The target was the LexA DNA-binding domain protein from Caldicellulosiruptor.

Target sequence: MLSERQMHILSFIKSFHEDKKYGPTIKEIADGTGYSTTTVRNELISLEKRGFITRERGKYRTIVIN

Starting antibody Fv, numbered sequentially along each chain: VH: EVQLQQSGAELVKPGASVKLSCKASGYTFTNGQMHWVKQRPGRGLEWIGRIWIQLDYIKYNLKFKSKATLTVDKPSSTAYMQLSSLTSEDSAVYYCARASDESPTSMDYWGQGTTLTVSS VL: QAVVTQESALTTSPGETVTLTCRSSTGAVTTRNYANWVQEKPRHLFTGLIGGTNTRIPGVPARFSGSLIGNKAALTITGAQTEDEAIYFCALYINYQWVFGGGTKLTVL

The predicted pose of the binder on its target:
């Protein structure tokens, strides 16, 4: 089951990608959701481990919802 | 027990559209994805696309992007696939398959299939 | 377009261990391809067995296991049974789309 915070982050990533056609940075997610960058980073690790997103480690704007 | 009940066989004319349904039961419908898959004899399986229901987020196989439209009706726990501008190449058995939010990369339960025949 | 390749047919006997493989034209299969294994029995009966490379779907017999072997995804049936006679499809997540293999017909004699 996805947490409310995880759903909020995923919804932001979806909307950002629909608007910009590329993935958001951690800072953009944090700014858009109101969470700290530390919180966002930790939630992205969890989402990636569970298979909800893909990203290239250390690469700019690579977050994609699977 | 999880069940996916698909609509009955369809016989349609070329150029028409059809809307196939997949009614889910035995789990929380919004907590997952619904995939659609095409099977033709001797041609194996082709992934059409999936809808992530809670996010209302759809992905299509590029081959089917102008052919298929995926929707859901949350109150009835039913997923739909509309196929447009039908040709004989669309004659196939079509399946829905679930992926739960607990295992989002696993197509775990499959419907019984709907046979579509496009006949001139 | 990526092509996913499986053995066309394999024959085994009850009690034997058999391994089916699943290869990608785009490169080595990794955990990022989230390999799925699905069984088709007569009259279009499809059952998910394995997803995410090696996660057994609840209710699937323990004799079914998924792994990566070399550059391929693999489904191993340890102690095959006559009811395991079926067609087995793999699916790989490649370039943000699912691609099915052509299926392996397993005969158990």
């Amino acid at each position: 089951m996805l947490s409310e915070r995880q759903m909020h982050i995923l919804s932001f990533i979806k909307s950002f990608h629909e608007d910009k056609k590329y993935g958001p940075t951690i800072k953009e997610i944090a700014d858009g959701t109101g969470y700290s960058t530390t919180t966002v980073r930790n939630e992205l690790i969890s989402l990636e481990k569970r298979g909800f997103i893909t990203r290239e480690r250390g690469k700019y704007r690579t977050i994609v919802i699977n | 027990e999880v069940q996916l009940q698909q609509s009955g066989a369809e016989l349609v004319k070329p150029g028409a559209s059809v809307k196939l349904s997949c009614k889910a039961s035995g789990y929380t419908f919004t907590n997952g994805q619904m995939h659609w898959v095409k099977q033709r004899p001797g041609r194996g399986l082709e992934w059409i696309g999936r809808i992530w229901i809670q996010l209302d987020y759809i992905k299509y196989n590029l081959k089917f992007k102008s052919k298929a439209t995926l929707t859901v009706d949350k109150p009835s726990s039913t997923a739909y696939m509309q196929l447009s501008s039908l040709t004989s190449e669309d004659s196939a058995v079509y399946y829905c398959a679930r992926a739960s939010d607990e295992s989002p990369t696993s197509m775990d339960y499959w419907g019984q299939g709907t046979t579509l025949t496009v006949s001139s | 377009q990526a092509v996913v390749t499986q053995e066309s047919a394999l024959t085994t006997s009850p009690g034997e261990t058999v391994t089916l493989t699943c290869r990608s034209s785009t490169g080595a299969v990794t955990t990022r391809n989230y390999a799925n294994w699905v069984q088709e029995k007569p009259r279009h009966l499809f059952t998910g067995l394995i997803g995410g490379t090696n996660t057994r779907i609840p209710g699937v017999p323990a004799r079914f296991s998924g792994s990566l072997i070399g550059n391929k995804a693999a489904l191993t049936i340890t102690g095959a049974q006559t009811e395991d006679e079926a067609i087995y499809f793999c699916a790989l997540y490649i370039n943000y789309q699912w691609v099915f293999g052509g299926g392996t017909k397993l005969t158990v004699l």

All structures were computed, and the effect of each substitution was inferred from the predicted interface rather than measured.

## Variant 1

Heavy-chain Pro104Thr, combined with light-chain Arg32Met, sharply decreased predicted affinity relative to the starting design, which remained the incumbent. In CDR-H3, threonine kept proline's contact with target Phe52 and added a hydrogen bond to the Gly51 backbone. In CDR-L1, methionine lay against target Thr54 but gave up arginine's salt bridge to Glu48 and hydrogen bond to the Arg55 backbone. Lost loop rigidity or lost polar contacts could have been responsible, but this variant could not separate them.

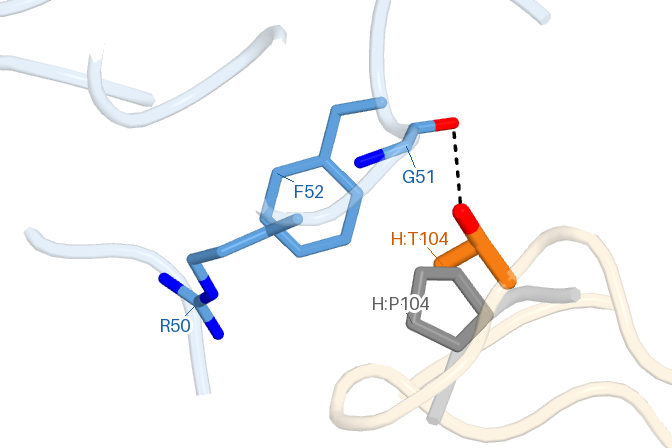
Heavy-chain Pro104Thr beside target Arg50, Gly51 and Phe52, with the old side chain in gray, the new in orange and target residues in blue. Each close-up shows one of several predicted models, with close polar atoms joined by dashes; the text goes by what most predictions agree on, which may be fewer bonds.

## Variant 2

Heavy-chain Asp56Ile left predicted affinity essentially unchanged and was not adopted. The backbone of this CDR-H2 aspartate had hydrogen-bonded to target Lys14, which isoleucine only grazed. Neighboring heavy-chain Leu55 gained contact with that lysine, possibly compensating. The negative charge at position 56 appeared dispensable.

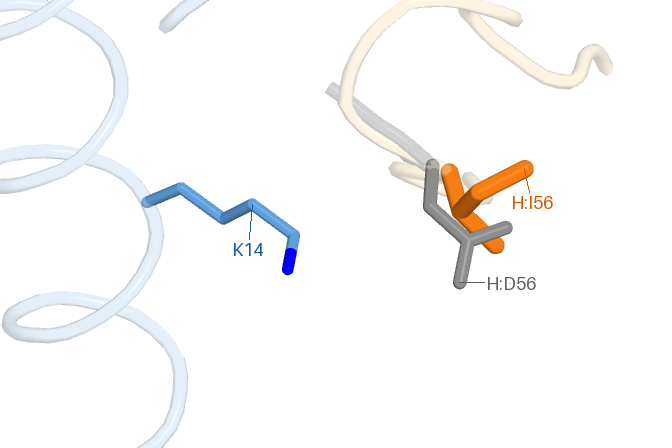
Heavy-chain Asp56Ile near target Lys14.

## Variant 3

With heavy-chain Arg50His, the modelled interaction was about as strong as before, and the incumbent stayed. Histidine preserved this CDR-H2 position's hydrogen bond to the backbone of target Asn66, suggesting that arginine's full length and charge were not required.

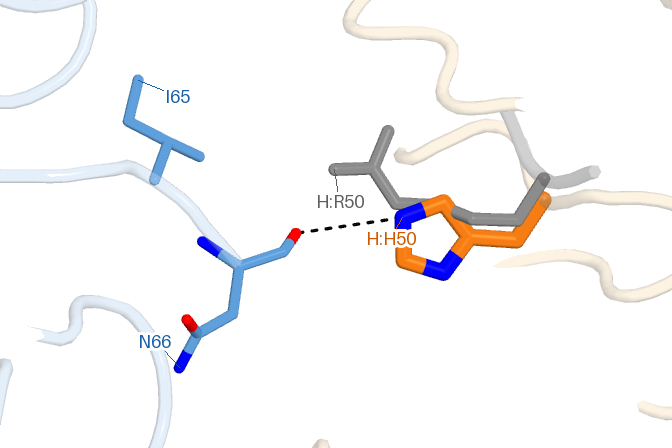
Heavy-chain Arg50His near target Ile65 and Asn66.

## Variant 4

Heavy-chain Gln54Arg increased predicted affinity and became the incumbent. Glutamine, in CDR-H2, had simply rested against target Met7. Arginine kept that contact while forming a salt bridge with Glu4 and a hydrogen bond to the Leu2 backbone. Its long aliphatic stem and charged tip probably suited a helix that presents a hydrophobic and an acidic residue one turn apart.

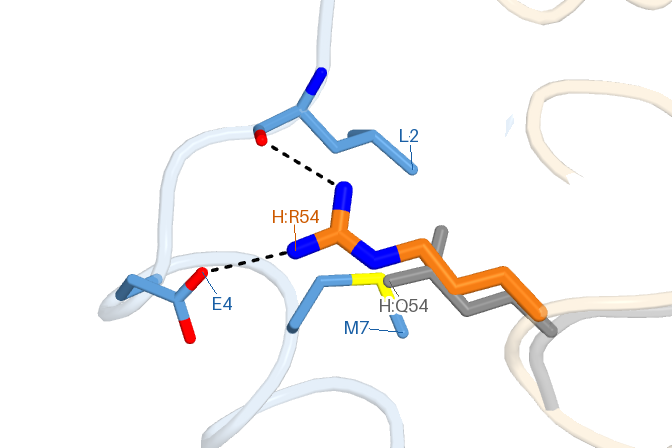
Heavy-chain Gln54Arg with target Leu2, Glu4 and Met7.

## Variant 5

The modelled interaction weakened with heavy-chain Asp101Tyr, which was discarded. Aspartate, in CDR-H3, had only brushed target Leu2, Arg50 and Phe52, whereas tyrosine packed against Phe52. Despite new hydrogen bonds to the target Asn66 backbone elsewhere, heavy-chain Trp52, Leu55 and Glu102 lost their respective contacts with target Leu10, Ser11 and Met1. The bulky ring may have displaced neighbors that already fitted well.

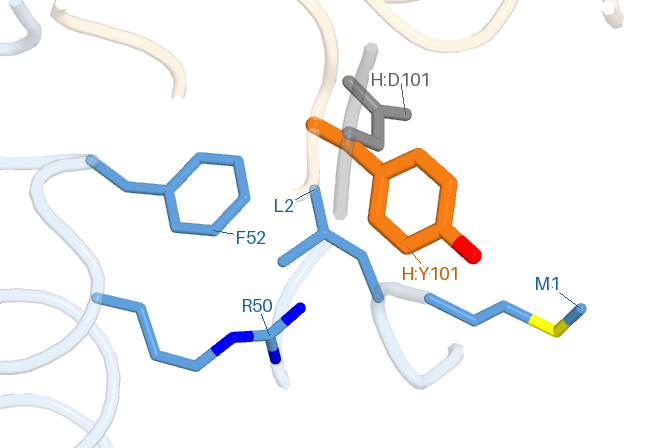
Heavy-chain Asp101Tyr among target Met1, Leu2, Arg50 and Phe52.

## Variant 6

Heavy-chain Pro104Leu lowered predicted affinity, so proline was retained. Leucine contacted target Phe52 just as proline had, and no contact was lost to explain the result. Proline restricts backbone rotation and may have helped hold CDR-H3 in a suitable shape.

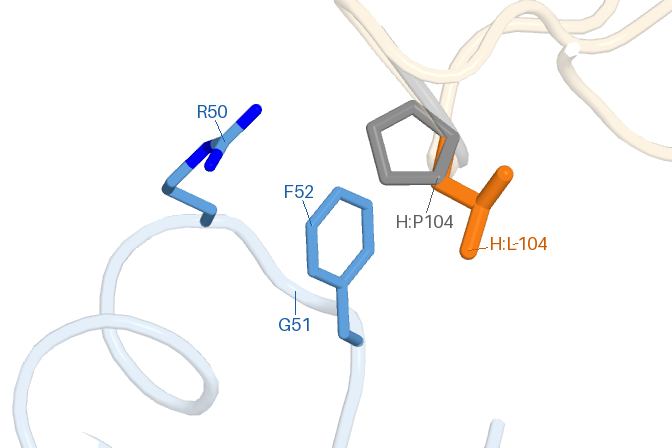
Heavy-chain Pro104Leu beside target Arg50, Gly51 and Phe52.

## Variant 7

Heavy-chain Leu55Phe weakened the modelled interaction and was set aside. Like leucine, phenylalanine lay along the target helix at Met7, Leu10 and Ser11 and kept a backbone hydrogen bond to Lys14. It also packed against Lys14, but adjacent heavy-chain Asp56 lost its own backbone bond to that residue. The larger ring may have shifted the tip of CDR-H2.

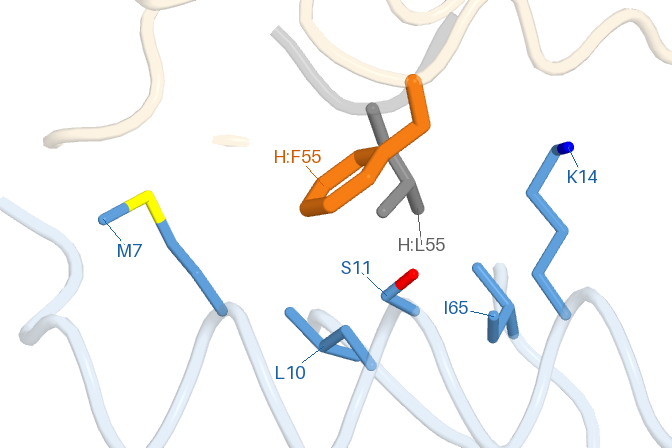
Heavy-chain Leu55Phe with target Met7, Leu10, Ser11, Lys14 and Ile65.

## Variant 8

Predicted affinity fell with heavy-chain Pro104Ala, leaving the incumbent in place. Alanine still touched target Phe52, but heavy-chain Glu102 lost its hydrogen bond to the target Met1 backbone. Since both a larger and a smaller hydrophobic residue fared worse, proline's constraint on the loop seemed more important than its size.

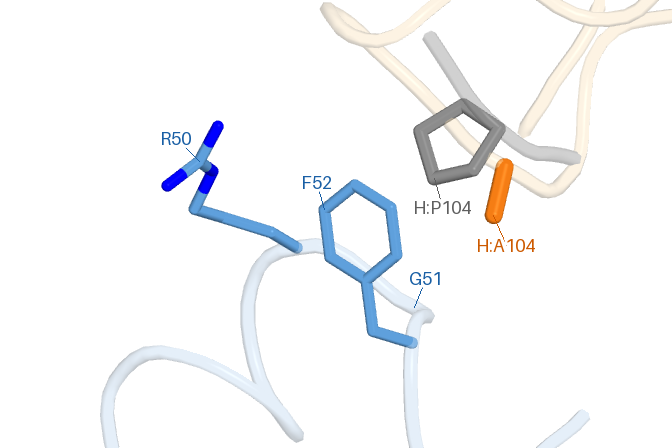
Heavy-chain Pro104Ala beside target Arg50, Gly51 and Phe52.

## Variant 9

Heavy-chain Arg54Tyr decreased predicted affinity, and arginine was kept. Tyrosine maintained contact with target Met7 but made neither the Glu4 salt bridge nor the Leu2 backbone hydrogen bond. Heavy-chain Trp52 and Leu55 also lost contact with target Leu2 and Met7, respectively. This supported the inference that arginine contributed through its charged tip.

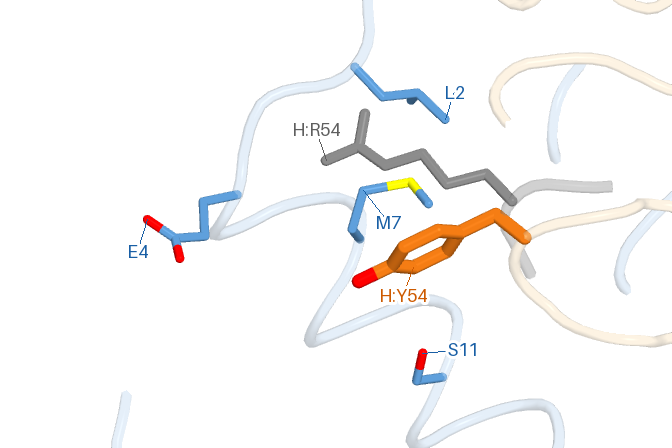
Heavy-chain Arg54Tyr with target Leu2, Glu4, Met7 and Ser11.

## Variant 10

Heavy-chain Met34Ile/Trp52Phe strengthened the modelled interaction, and both substitutions were carried forward. Position 34, in CDR-H1, made no persistent target contact with either side chain. In CDR-H2, phenylalanine kept tryptophan's packing against target Leu2, Phe52 and Ile65 but no longer reached Leu10, while heavy-chain Pro104 gained contact with target Gly51. The smaller ring may have seated better in this hydrophobic patch, or isoleucine may have adjusted the loops from beneath; neither was tested alone.

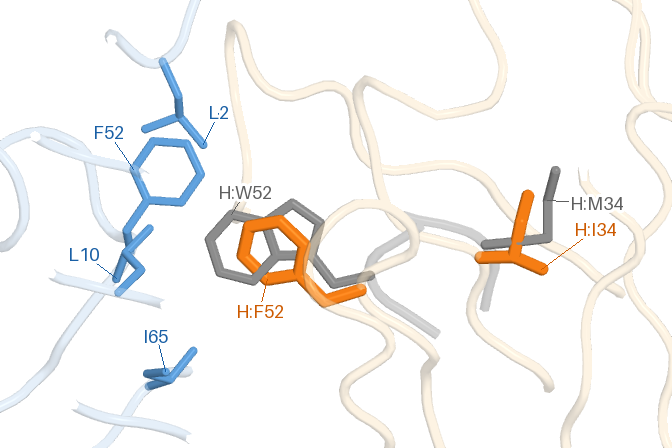
Heavy-chain Met34Ile/Trp52Phe with target Leu2, Leu10, Phe52 and Ile65.

## Variant 11

Heavy-chain Arg50Asn/Asp56Pro reduced predicted affinity and was not kept. Asparagine still hydrogen-bonded to the target Asn66 backbone, and proline's backbone still bonded to target Lys14. Although some contacts formed elsewhere, heavy-chain Arg54 lost its hydrogen bond to target Leu2, and heavy-chain Leu55 lost its bond to Lys14. These losses suggested a distorted CDR-H2, which could not be assigned to either substitution alone.

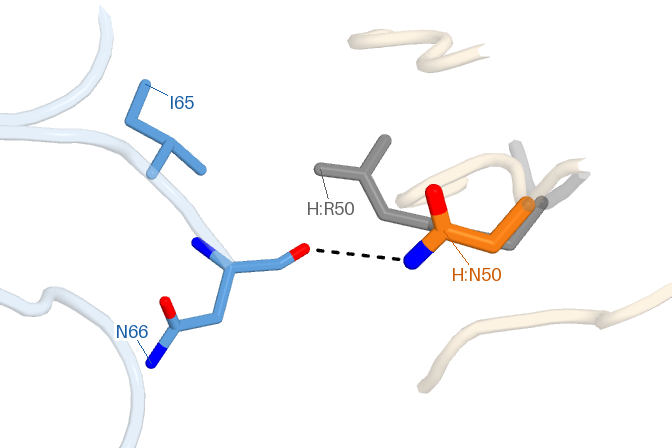
Heavy-chain Arg50Asn near target Ile65 and Asn66.

## Variant 12

Predicted affinity rose with light-chain Tyr93Gln, giving a new incumbent. In CDR-L3, glutamine preserved tyrosine's hydrogen bond to target Asn66 without the ring's packing. Heavy-chain Gln33 gained a hydrogen bond to the target Asn66 backbone, heavy-chain Arg50 bonded to the target Ile65 backbone, and heavy-chain Thr105 met Asn66. Light-chain Tyr34 and Tyr96 lost packing against target Gly51 and Thr54, respectively. The slimmer polar side chain may have let the end of the target chain settle between the antibody domains.

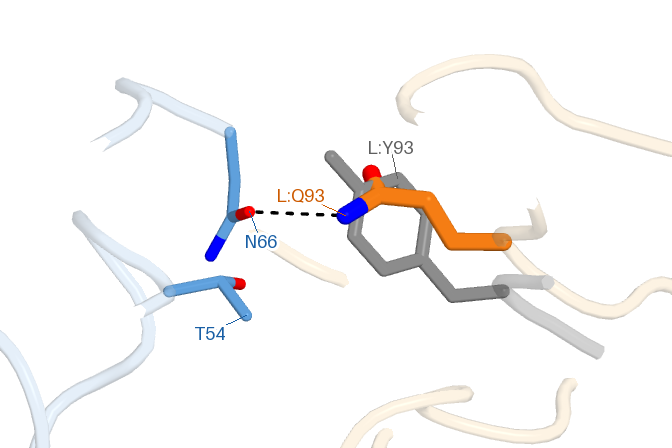
Light-chain Tyr93Gln near target Thr54 and Asn66.

## Variant 13

Heavy-chain Phe52Val made the modelled interaction much weaker and was discarded. Valine touched target Phe52 but lost the ring's contacts with Leu2 and Ile65. New contacts from heavy-chain Asp101 and Glu102 did not make up the difference. The short, branched side chain was probably unable to span the hydrophobic patch.

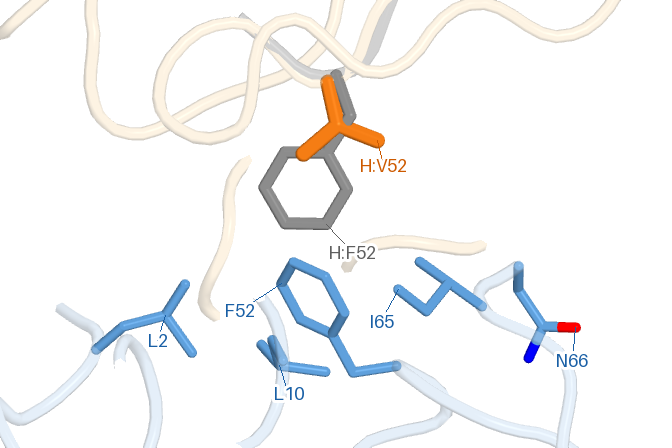
Heavy-chain Phe52Val with target Leu2, Leu10, Phe52, Ile65 and Asn66.

## Variant 14

A large decrease in predicted affinity followed heavy-chain Phe52Gly, so phenylalanine stayed. Glycine lost all steady contact with target Leu2, Phe52 and Ile65, and heavy-chain Leu55 also parted from Ile65. Together with the valine result, this pointed to heavy-chain position 52 as a hydrophobic anchor.

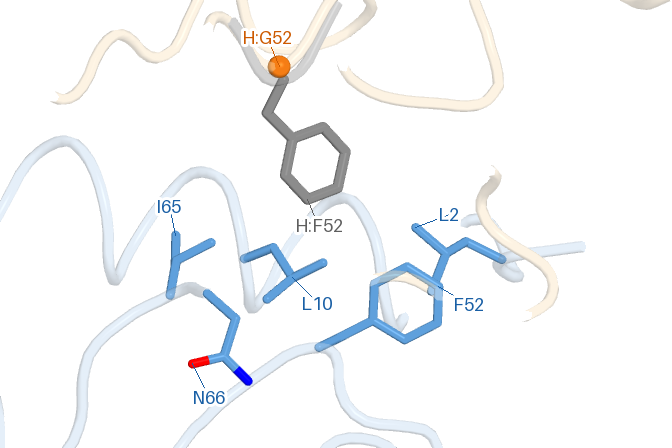
Heavy-chain Phe52Gly with target Leu2, Leu10, Phe52, Ile65 and Asn66.

## Variant 15

Light-chain Arg32Glu had little effect on predicted affinity, and the incumbent was retained. Arginine had formed a salt bridge with target Glu48 and a hydrogen bond to the Arg55 backbone, but it also sat near the positive charge of target Arg57. Glutamate abandoned these interactions and only skimmed Thr54. Relief of the repulsion may have offset the lost bonds.

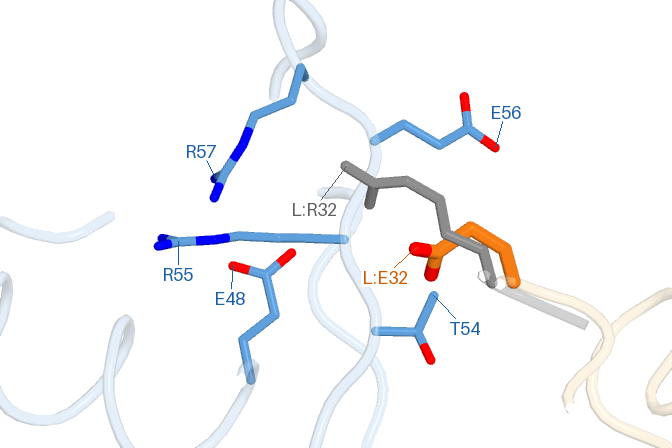
Light-chain Arg32Glu near target Glu48, Thr54, Arg55, Glu56 and Arg57.

## Variant 16

The modelled interaction also held steady with light-chain Arg32Ser, which was not adopted. Serine likewise gave up arginine's contacts and made only marginal contact with target Thr54. Tolerance of both an acidic and a small neutral residue suggested that the salt bridge contributed little overall. In hindsight, heavy-chain Pro104Thr was the likelier cause of the decline in variant 1, although light-chain Arg32Met was never tested alone.

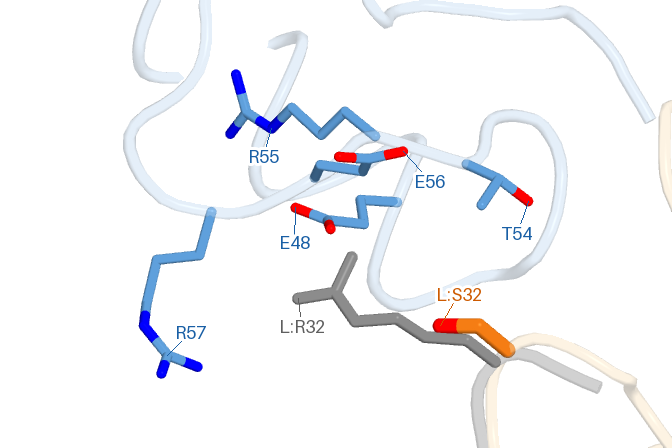
Light-chain Arg32Ser near target Glu48, Thr54, Arg55, Glu56 and Arg57.

## Final design and target preferences

The best design overall was variant 12, carrying heavy-chain Met34Ile/Trp52Phe/Gln54Arg and light-chain Tyr93Gln. Its interface was modelled with confidence, and its predicted affinity was far higher than that of the starting design.

Final sequence: VH: EVQLQQSGAELVKPGASVKLSCKASGYTFTNGQIHWVKQRPGRGLEWIGRIFIRLDYIKYNLKFKSKATLTVDKPSSTAYMQLSSLTSEDSAVYYCARASDESPTSMDYWGQGTTLTVSS VL: QAVVTQESALTTSPGETVTLTCRSSTGAVTTRNYANWVQEKPRHLFTGLIGGTNTRIPGVPARFSGSLIGNKAALTITGAQTEDEAIYFCALQINYQWVFGGGTKLTVL

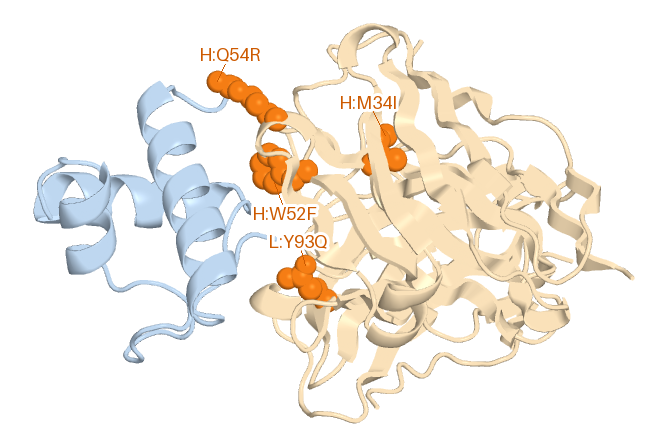
The final complex, with the target in pale blue, the binder in pale orange and side chains that differ from the start as orange spheres.

The predictions favored an interface built around CDR-H2. Heavy-chain position 52 called for an aromatic ring across target Leu2, Phe52 and Ile65, with phenylalanine present in the best design alongside heavy-chain Ile34. Heavy-chain position 54 did best with arginine, reaching target Glu4 while covering Met7, and position 55 with leucine along the same helix. Outside that loop, the models preferred proline at heavy-chain position 104, against target Gly51 and Phe52, and a slender hydrogen-bonding glutamine at light-chain position 93, facing target Asn66.

Heavy-chain positions 50 and 56 and light-chain position 32 tolerated the single substitutions tried, without predicted gain. The predictions argued against small residues at heavy-chain position 52, aromatic rings at heavy-chain positions 54, 55 and 101, replacement of heavy-chain Pro104, and the heavy-chain Arg50Asn/Asp56Pro combination.